How does a protein take hold of a surface where acidic side chains lie right beside hydrophobic ones? Covering a greasy patch is usually favorable, but covering a carboxylate strips away its water, and something has to compensate. That is the problem posed by our target, a DUF2251 domain-containing protein from Pseudomonas.

Here is the target's sequence: MPIYLAAESELTVGQALVLEAPAEEGSFIVVFEDDGDTGYFYALDTAAEDNPIHDALHIYNAADVTDGHKPSMVKIGWAVDHRKAVLLINDFPHAVFDFDAKQGYCRSGFPPQIGKGWSEGGHQWDDAALNLFA

And here is our starting binder, a nanobody of 118 residues: QVQLVESGGGLVQPGGSLRLSCVDSRSTLSQNVSNWYRQAPGKERELVAALIGRVFTFYADSVKGRFTISRDNAKNTVYLQMRDLKPEDTAVYYCNLIDRDDLDEGPWGQGTQVTVSS

Predicted starting complex, target first:
Amino acid sequence: MPIYLAAESELTVGQALVLEAPAEEGSFIVVFEDDGDTGYFYALDTAAEDNPIHDALHIYNAADVTDGHKPSMVKIGWAVDHRKAVLLINDFPHAVFDFDAKQGYCRSGFPPQIGKGWSEGGHQWDDAALNLFA
Amino acid sequence: QVQLVESGGGLVQPGGSLRLSCVDSRSTLSQNVSNWYRQAPGKERELVAALIGRVFTFYADSVKGRFTISRDNAKNTVYLQMRDLKPEDTAVYYCNLIDRDDLDEGPWGQGTQVTVSS
Repeated sequence: MPIYLAAESELTVGQALVLEAPAEEGSFIVVFEDDGDTGYFYALDTAAEDNPIHDALHIYNAADVTDGHKPSMVKIGWAVDHRKAVLLINDFPHAVFDFDAKQGYCRSGFPPQIGKGWSEGGHQWDDAALNLFA
Repeated sequence: QVQLVESGGGLVQPGGSLRLSCVDSRSTLSQNVSNWYRQAPGKERELVAALIGRVFTFYADSVKGRFTISRDNAKNTVYLQMRDLKPEDTAVYYCNLIDRDDLDEGPWGQGTQVTVSS
């Protein structure tokens, strides 16, 4: 499925950054956040009556990143169906949300368990997730 | 065990301001998703504001520009600053604090009543 670039920013690991990427249609938003200590990728639904956050994926601990002082480029892409999103850092895929399957994938696989309804088998990376964008 | 205490509600005239507070009695703010909801009589509970992580905020359209969510980690307190209050803001307000790594809904507190009436 074709993808479009929804957001991009320069990233220096451990410097605060919020990069939002609402889908162009529907109520889904994905957000990358570096809060100074961690990098996280979130799946949100603005139509949710209770908790807007569906899933949260650990991307990195800032203290563990080598060469983090060097600027990187973070990008968020959406599939043209507005139901699959990918996080790229220096054009390498670090995380995927599939809103149809209610499943998140990240390289660390953390957290291993999540709340009800999303990612029931965990967040373990699977290269097959990239086929969503083929 | 989580015990949430909302406070700061009251009776206020239209155009007035209130600041709501939410304290987790366990004093451990590992929860990184902070939400404020409200429920008016006979209506469904609705999300009013969210603070996700330390920097991302979301607001319902009906309160955008008038309400501000914030967090003071030193006091283990989440705030909702409400300005330019309108009669349609009358509701019981609830906070909810969630760990981003678990996303399990915690228990709800009793809420704090906000009444906007001339």

Every structure and binding outcome here is a computed prediction, with nothing measured at the bench. Residues are numbered sequentially along each chain, without an antibody numbering scheme.

At the outset, the binder's CDR2 lies against the target's strands, CDR3 reaches from those strands to nearby loops, and CDR1 and the framework meet the loop running from target Asp50 to Ile53.

We begin with N35V/R100K, which is predicted to bind far worse. Binder Asn35, in CDR1, only grazes the target, but Arg100, in CDR3, forms a salt bridge with target Asp35, hydrogen bonds to Thr38 and Tyr42, and rests against Tyr40 and Tyr42. The variant has no reliable bound structure. Lysine keeps the charge but lacks arginine's flat, branched set of donors, a plausible cause, though either substitution could contribute.

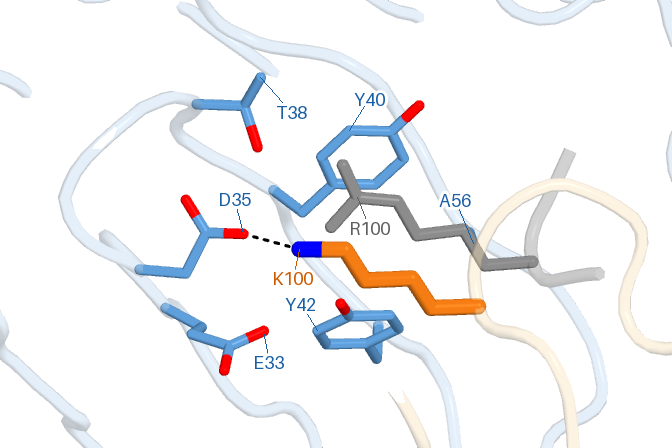
R100K, with the old side chain in gray, the new one in orange, and target residues including Asp35, Thr38, Tyr40 and Tyr42 in blue. Only one of the repeated predictions is pictured each time, with dashes for its possible hydrogen bonds; the text follows the consensus of the predictions, so the two can differ.

V33F/V55L is predicted to bind better. In CDR1, Phe33 keeps valine's contact with target Ile53 and adds Tyr42. In CDR2, Leu55 retains the packing against target Val18 and Glu33 and the backbone hydrogen bond to Glu33, and extends to Ala16. Both larger side chains seem to cover more hydrophobic surface, so we cannot credit just one. This becomes the best design so far.

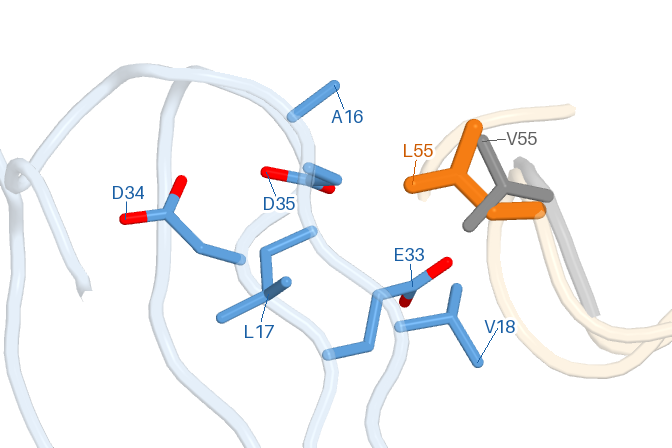
V55L beside target Ala16, Val18 and Glu33.

On that background, F56E/L103S gives a large predicted loss. Phe56 in CDR2 had covered target Val18, Glu20, Val31 and Leu44, while Leu103 in CDR3 made only glancing contact. Now the binder cannot be placed with confidence. A likely difficulty is putting a carboxylate on a greasy patch beside another carboxylate, though the serine may matter too.

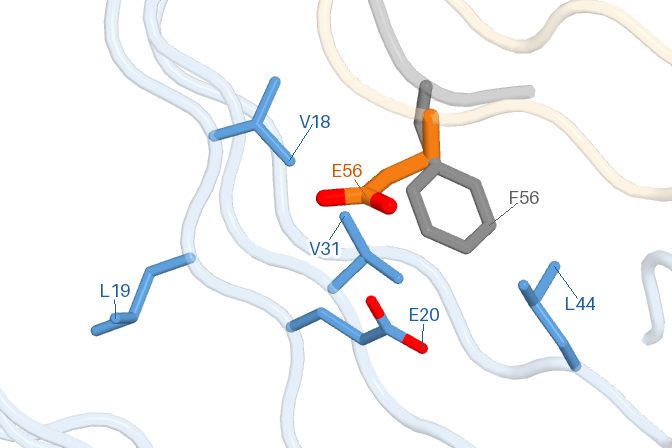
F56E, laid onto the earlier design's pose, near target Val18, Glu20, Val31 and Leu44.

F58Y leaves predicted binding about the same. Either ring at this CDR2 position leans on target Thr46, and the added hydroxyl finds no evident partner. We stay with phenylalanine.

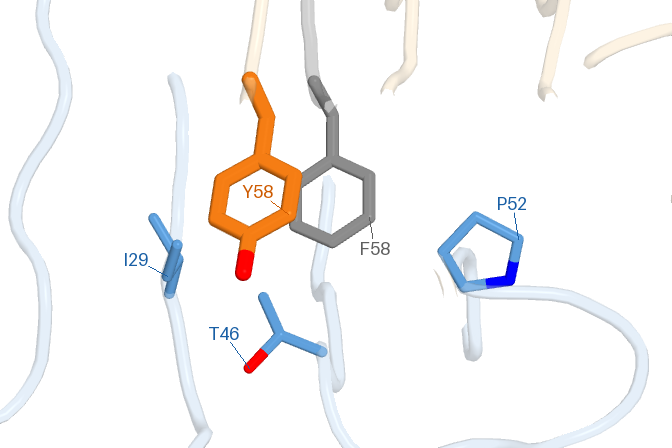
F58Y with target Ile29, Thr46 and Pro52.

Q31N/R54K brings a predicted gain. Binder position 31, in CDR1, has no lasting contact either way. In CDR2, Lys54 keeps the backbone hydrogen bond to target Glu33 and trades arginine's bond to the Asp35 backbone for salt bridges with Asp35 and Asp37. That pairing is a tempting explanation, but arginine made those bridges in the starting design, and neither substitution is tested alone. Both are carried forward.

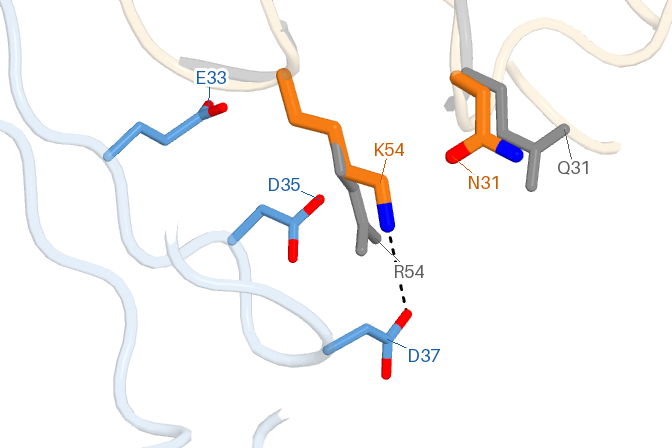
R54K and Q31N, with target Glu33, Asp35 and Asp37.

G53H/R100T is predicted to bind far worse than this new best design so far, and yields no dependable complex. Binder Gly53, in CDR2, had just brushed target Glu33 and Tyr42. Histidine may crowd that spot, while threonine is too short, and lacks the charge, to replace the Arg100 network.

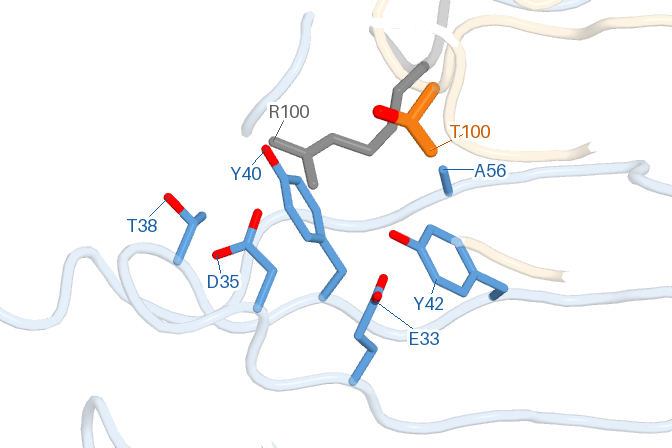
R100T among target Asp35, Thr38, Tyr40 and Tyr42.

With G53L/D102N, we see a large predicted loss. Leu53 gains packing against target Val31, Glu33 and Tyr42, but its binder neighbor Lys54 loses both its backbone bond to Glu33 and its packing against Asp35. In CDR3, position 102 gives up faint contacts with target Gln113 and Ile114. Notice that new contacts can have a price: the leucine may be displacing its own loop.

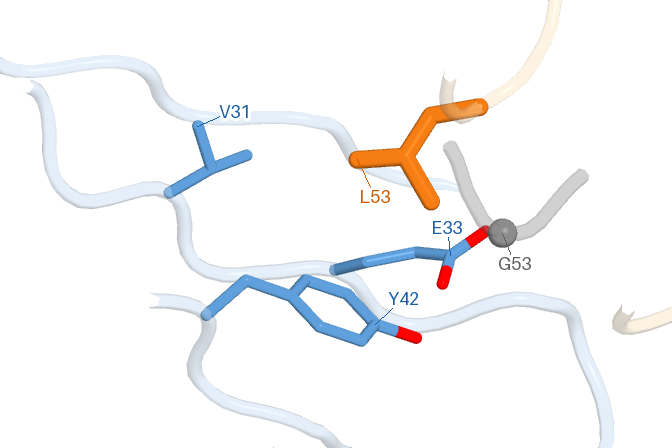
G53L against target Val31, Glu33 and Tyr42.

G53N/F56I is predicted to bind worse. Asn53 hydrogen bonds to target Glu33 and Asp35, while Ile56 keeps target Val18 and Val31 but exchanges Glu20 for Glu33 and Tyr42. Meanwhile binder Arg100 loses its salt bridge to Asp35. Competition for that acid, removal of the aromatic ring, or both could be responsible.

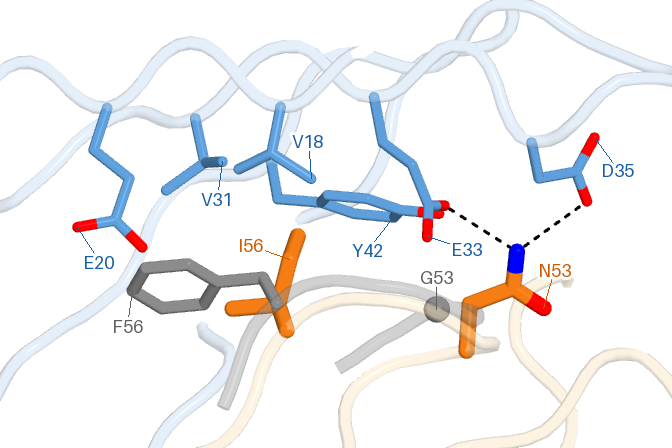
G53N/F56I with target Val18, Glu20, Val31, Glu33, Asp35 and Tyr42.

The single substitution F33D produces a large predicted loss. Aspartate still touches target Ile53 but no longer Tyr42, and binder Arg100 switches its salt bridge from target Asp35 to Glu33. We can infer that a hydrophobic ring suits this position much better than a negative charge facing an already acidic surface.

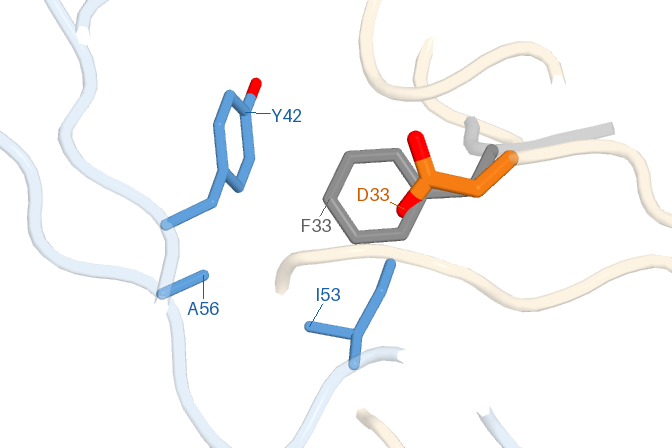
F33D near target Tyr42, Ile53 and Ala56.

K54R/R100M is predicted to bind worse. The restored Arg54 forms a salt bridge with target Asp37 alone. Met100 finds packing against target Tyr40, Ala56, Leu57, His58 and Pro111, but makes none of arginine's polar bonds, and binder Asp101 loses its hold on target Tyr40 and Phe110. The new packing apparently cannot repay what the pair gives up.

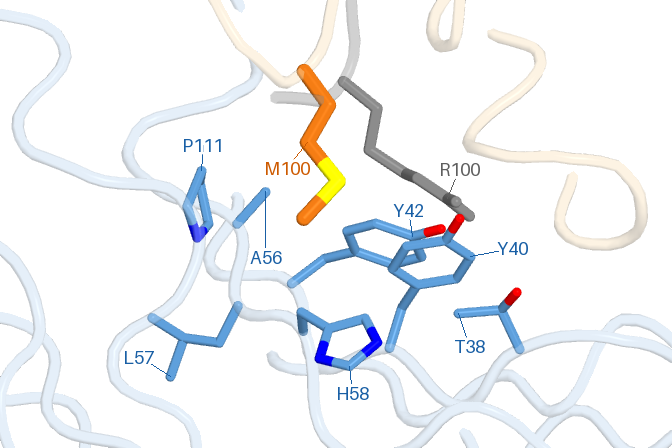
R100M among target Tyr40, Ala56, Leu57, His58 and Pro111.

D104Y makes no real difference to predicted binding. This CDR3 aspartate only skims target Lys116, and tyrosine settles on nothing. A big ring seems to offer little without a surface to meet, and it is not kept.

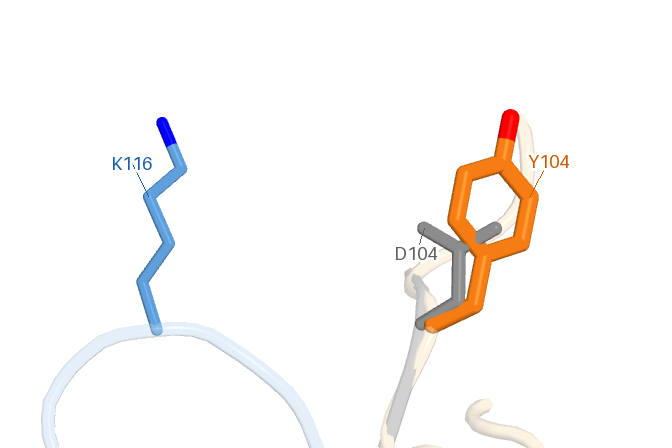
D104Y with target Lys116.

S34I/E105P is predicted to bind about as well as the best design so far. Position 34 in CDR1 has no stable target contact before or after. In CDR3, Glu105 lightly touches target Asn51, and proline grazes Asp50 as well. Both positions look peripheral, and neither substitution goes forward.

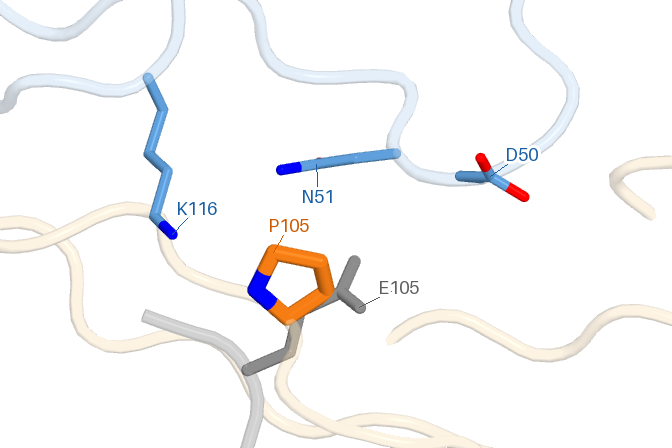
E105P near target Asp50, Asn51 and Lys116.

Now take F56Y, which is predicted to bind far better. The ring keeps its contacts with target Val18, Glu20 and Val31 and reaches Leu44, and the new hydroxyl hydrogen bonds to Glu20. Elsewhere, binder Leu47 gains contact with target Asn51, while hydrogen bonds from binder Tyr37 to target Asp50 and from binder Arg100 to target Tyr42 drop out. Since the substitution comes alone, it earns the credit. Tyrosine appears to answer our opening question, covering hydrophobic surface while offering the adjacent acid a donor. This is now the best design so far.

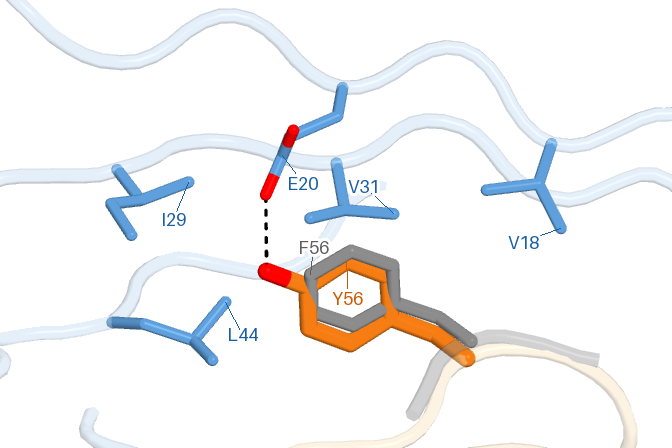
F56Y with target Val18, Glu20, Val31 and Leu44.

From there, L55K gives a large predicted loss. The backbone hydrogen bond to target Glu33 survives, but the packing against Ala16, Val18 and Glu33 disappears, and binder Asn35, Tyr37 and Leu47 lose contacts with target Asn51. You might expect an acidic target to welcome lysine, yet this particular spot seems to call for a hydrophobic side chain.

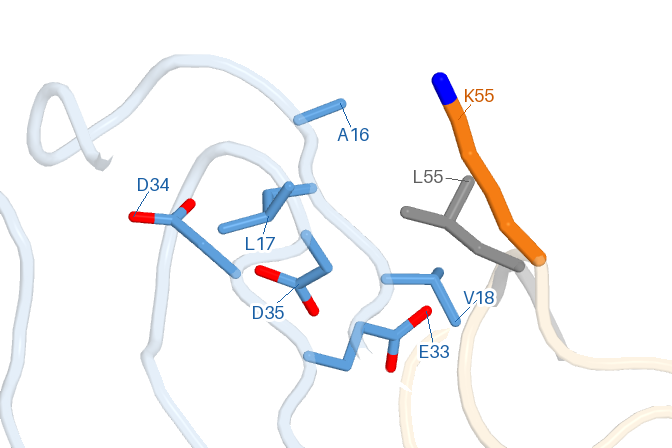
L55K beside target Ala16, Val18 and Glu33.

R100P/D101N is predicted to bind far worse. Arg100 had engaged target Asp35, Thr38, Tyr40 and Tyr42, while Asp101 had hydrogen bonded to target Tyr40 and rested against Phe110 and Pro111. Their replacements merely brush target Ile114, and the contacts with Asn51 go too. Proline removes the charged group and may also reshape CDR3.

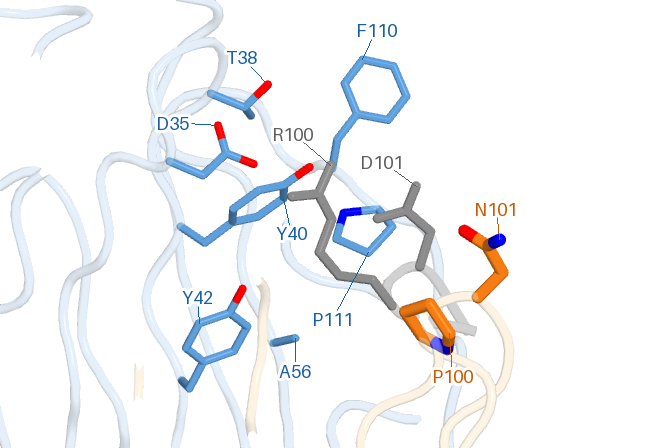
R100P/D101N with target Asp35, Tyr40, Tyr42, Phe110 and Pro111.

For R100P/D102E, the result is a large predicted loss as well. Pro100 scarcely reaches target Ala56, and position 102 exchanges a backbone hydrogen bond with target Gly115 for a faint touch on Ile114. The shared proline is the natural suspect in these two variants, although it never appears alone.

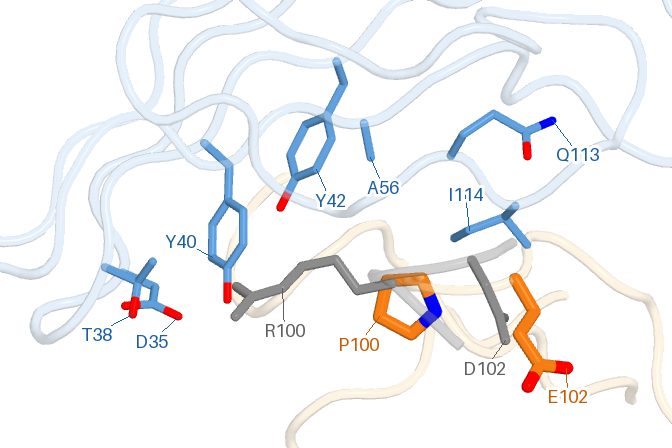
R100P/D102E with target Asp35, Tyr40, Ala56, Gln113 and Ile114.

With D101E, predicted binding is essentially unchanged. Glutamate stays against target Phe110 but loses Pro111 and the hydrogen bond to Tyr40, which suggests those two contacts are dispensable here. The binder keeps its aspartate.

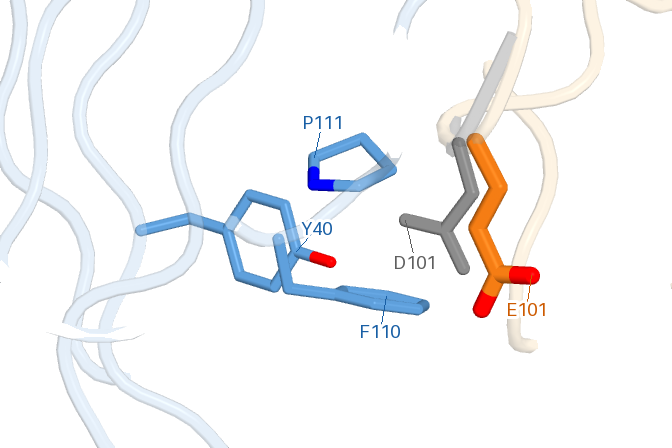
D101E near target Tyr40, Phe110 and Pro111.

I52W/L103Q is predicted to bind far worse. In CDR2, Ile52 had sat against target Tyr42 and Leu44; tryptophan keeps Leu44 but leaves Tyr42 for Pro52 and Ile53. Binder Leu103 had by now settled against target Ile53, His54, Asp55 and Ile114, whereas glutamine makes only light contact. Contacts with target Asn51 are lost again. Excess bulk at one position and added polarity at the other may both contribute.

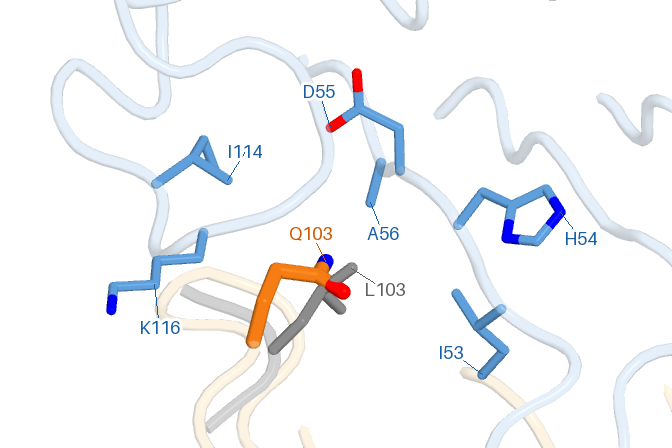
L103Q among target Ile53, His54, Asp55 and Ile114.

The best design overall therefore carries Q31N/V33F/R54K/V55L/F56Y. It is predicted to bind far better than the starting nanobody, with a confidently modelled interface.

Here is its sequence: QVQLVESGGGLVQPGGSLRLSCVDSRSTLSNNFSNWYRQAPGKERELVAALIGKLYTFYADSVKGRFTISRDNAKNTVYLQMRDLKPEDTAVYYCNLIDRDDLDEGPWGQGTQVTVSS

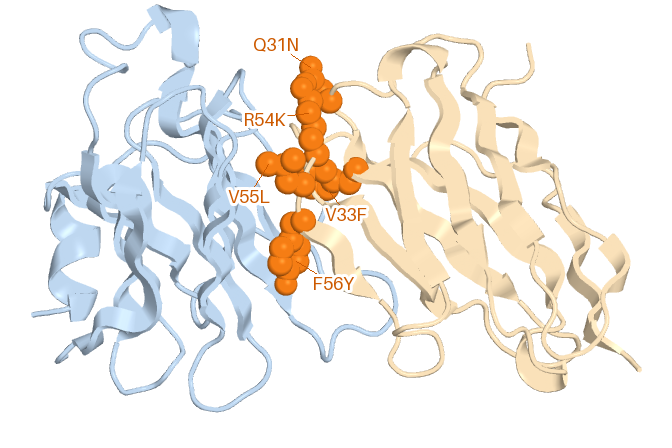
The whole final complex, with the target in pale blue, the binder in pale orange, and side chains that differ from the start as orange spheres.

So what does this target want from a binder? The predictions favor hydrophobic cover, with donors and positive charges placed where they can reach the acids. The clearest case is binder Tyr56, which covers target Val18, Val31 and Leu44 while bonding to Glu20. Around it, they favor an aromatic ring at binder position 33 and a hydrophobic side chain such as leucine at 55. On the less certain evidence of paired substitutions, they favor lysine at 54 and arginine at 100 facing target Asp35 and its neighbors, along with the binder's Gly53, Ile52 and Leu103.

Binder positions 34, 58, 101, 104 and 105 tolerate the substitutions tried, with no predicted gain. What the predictions discourage is charge on the hydrophobic contacts at 33, 55 and probably 56, and, more tentatively, adding a side chain at 53 or giving up the arginine at 100.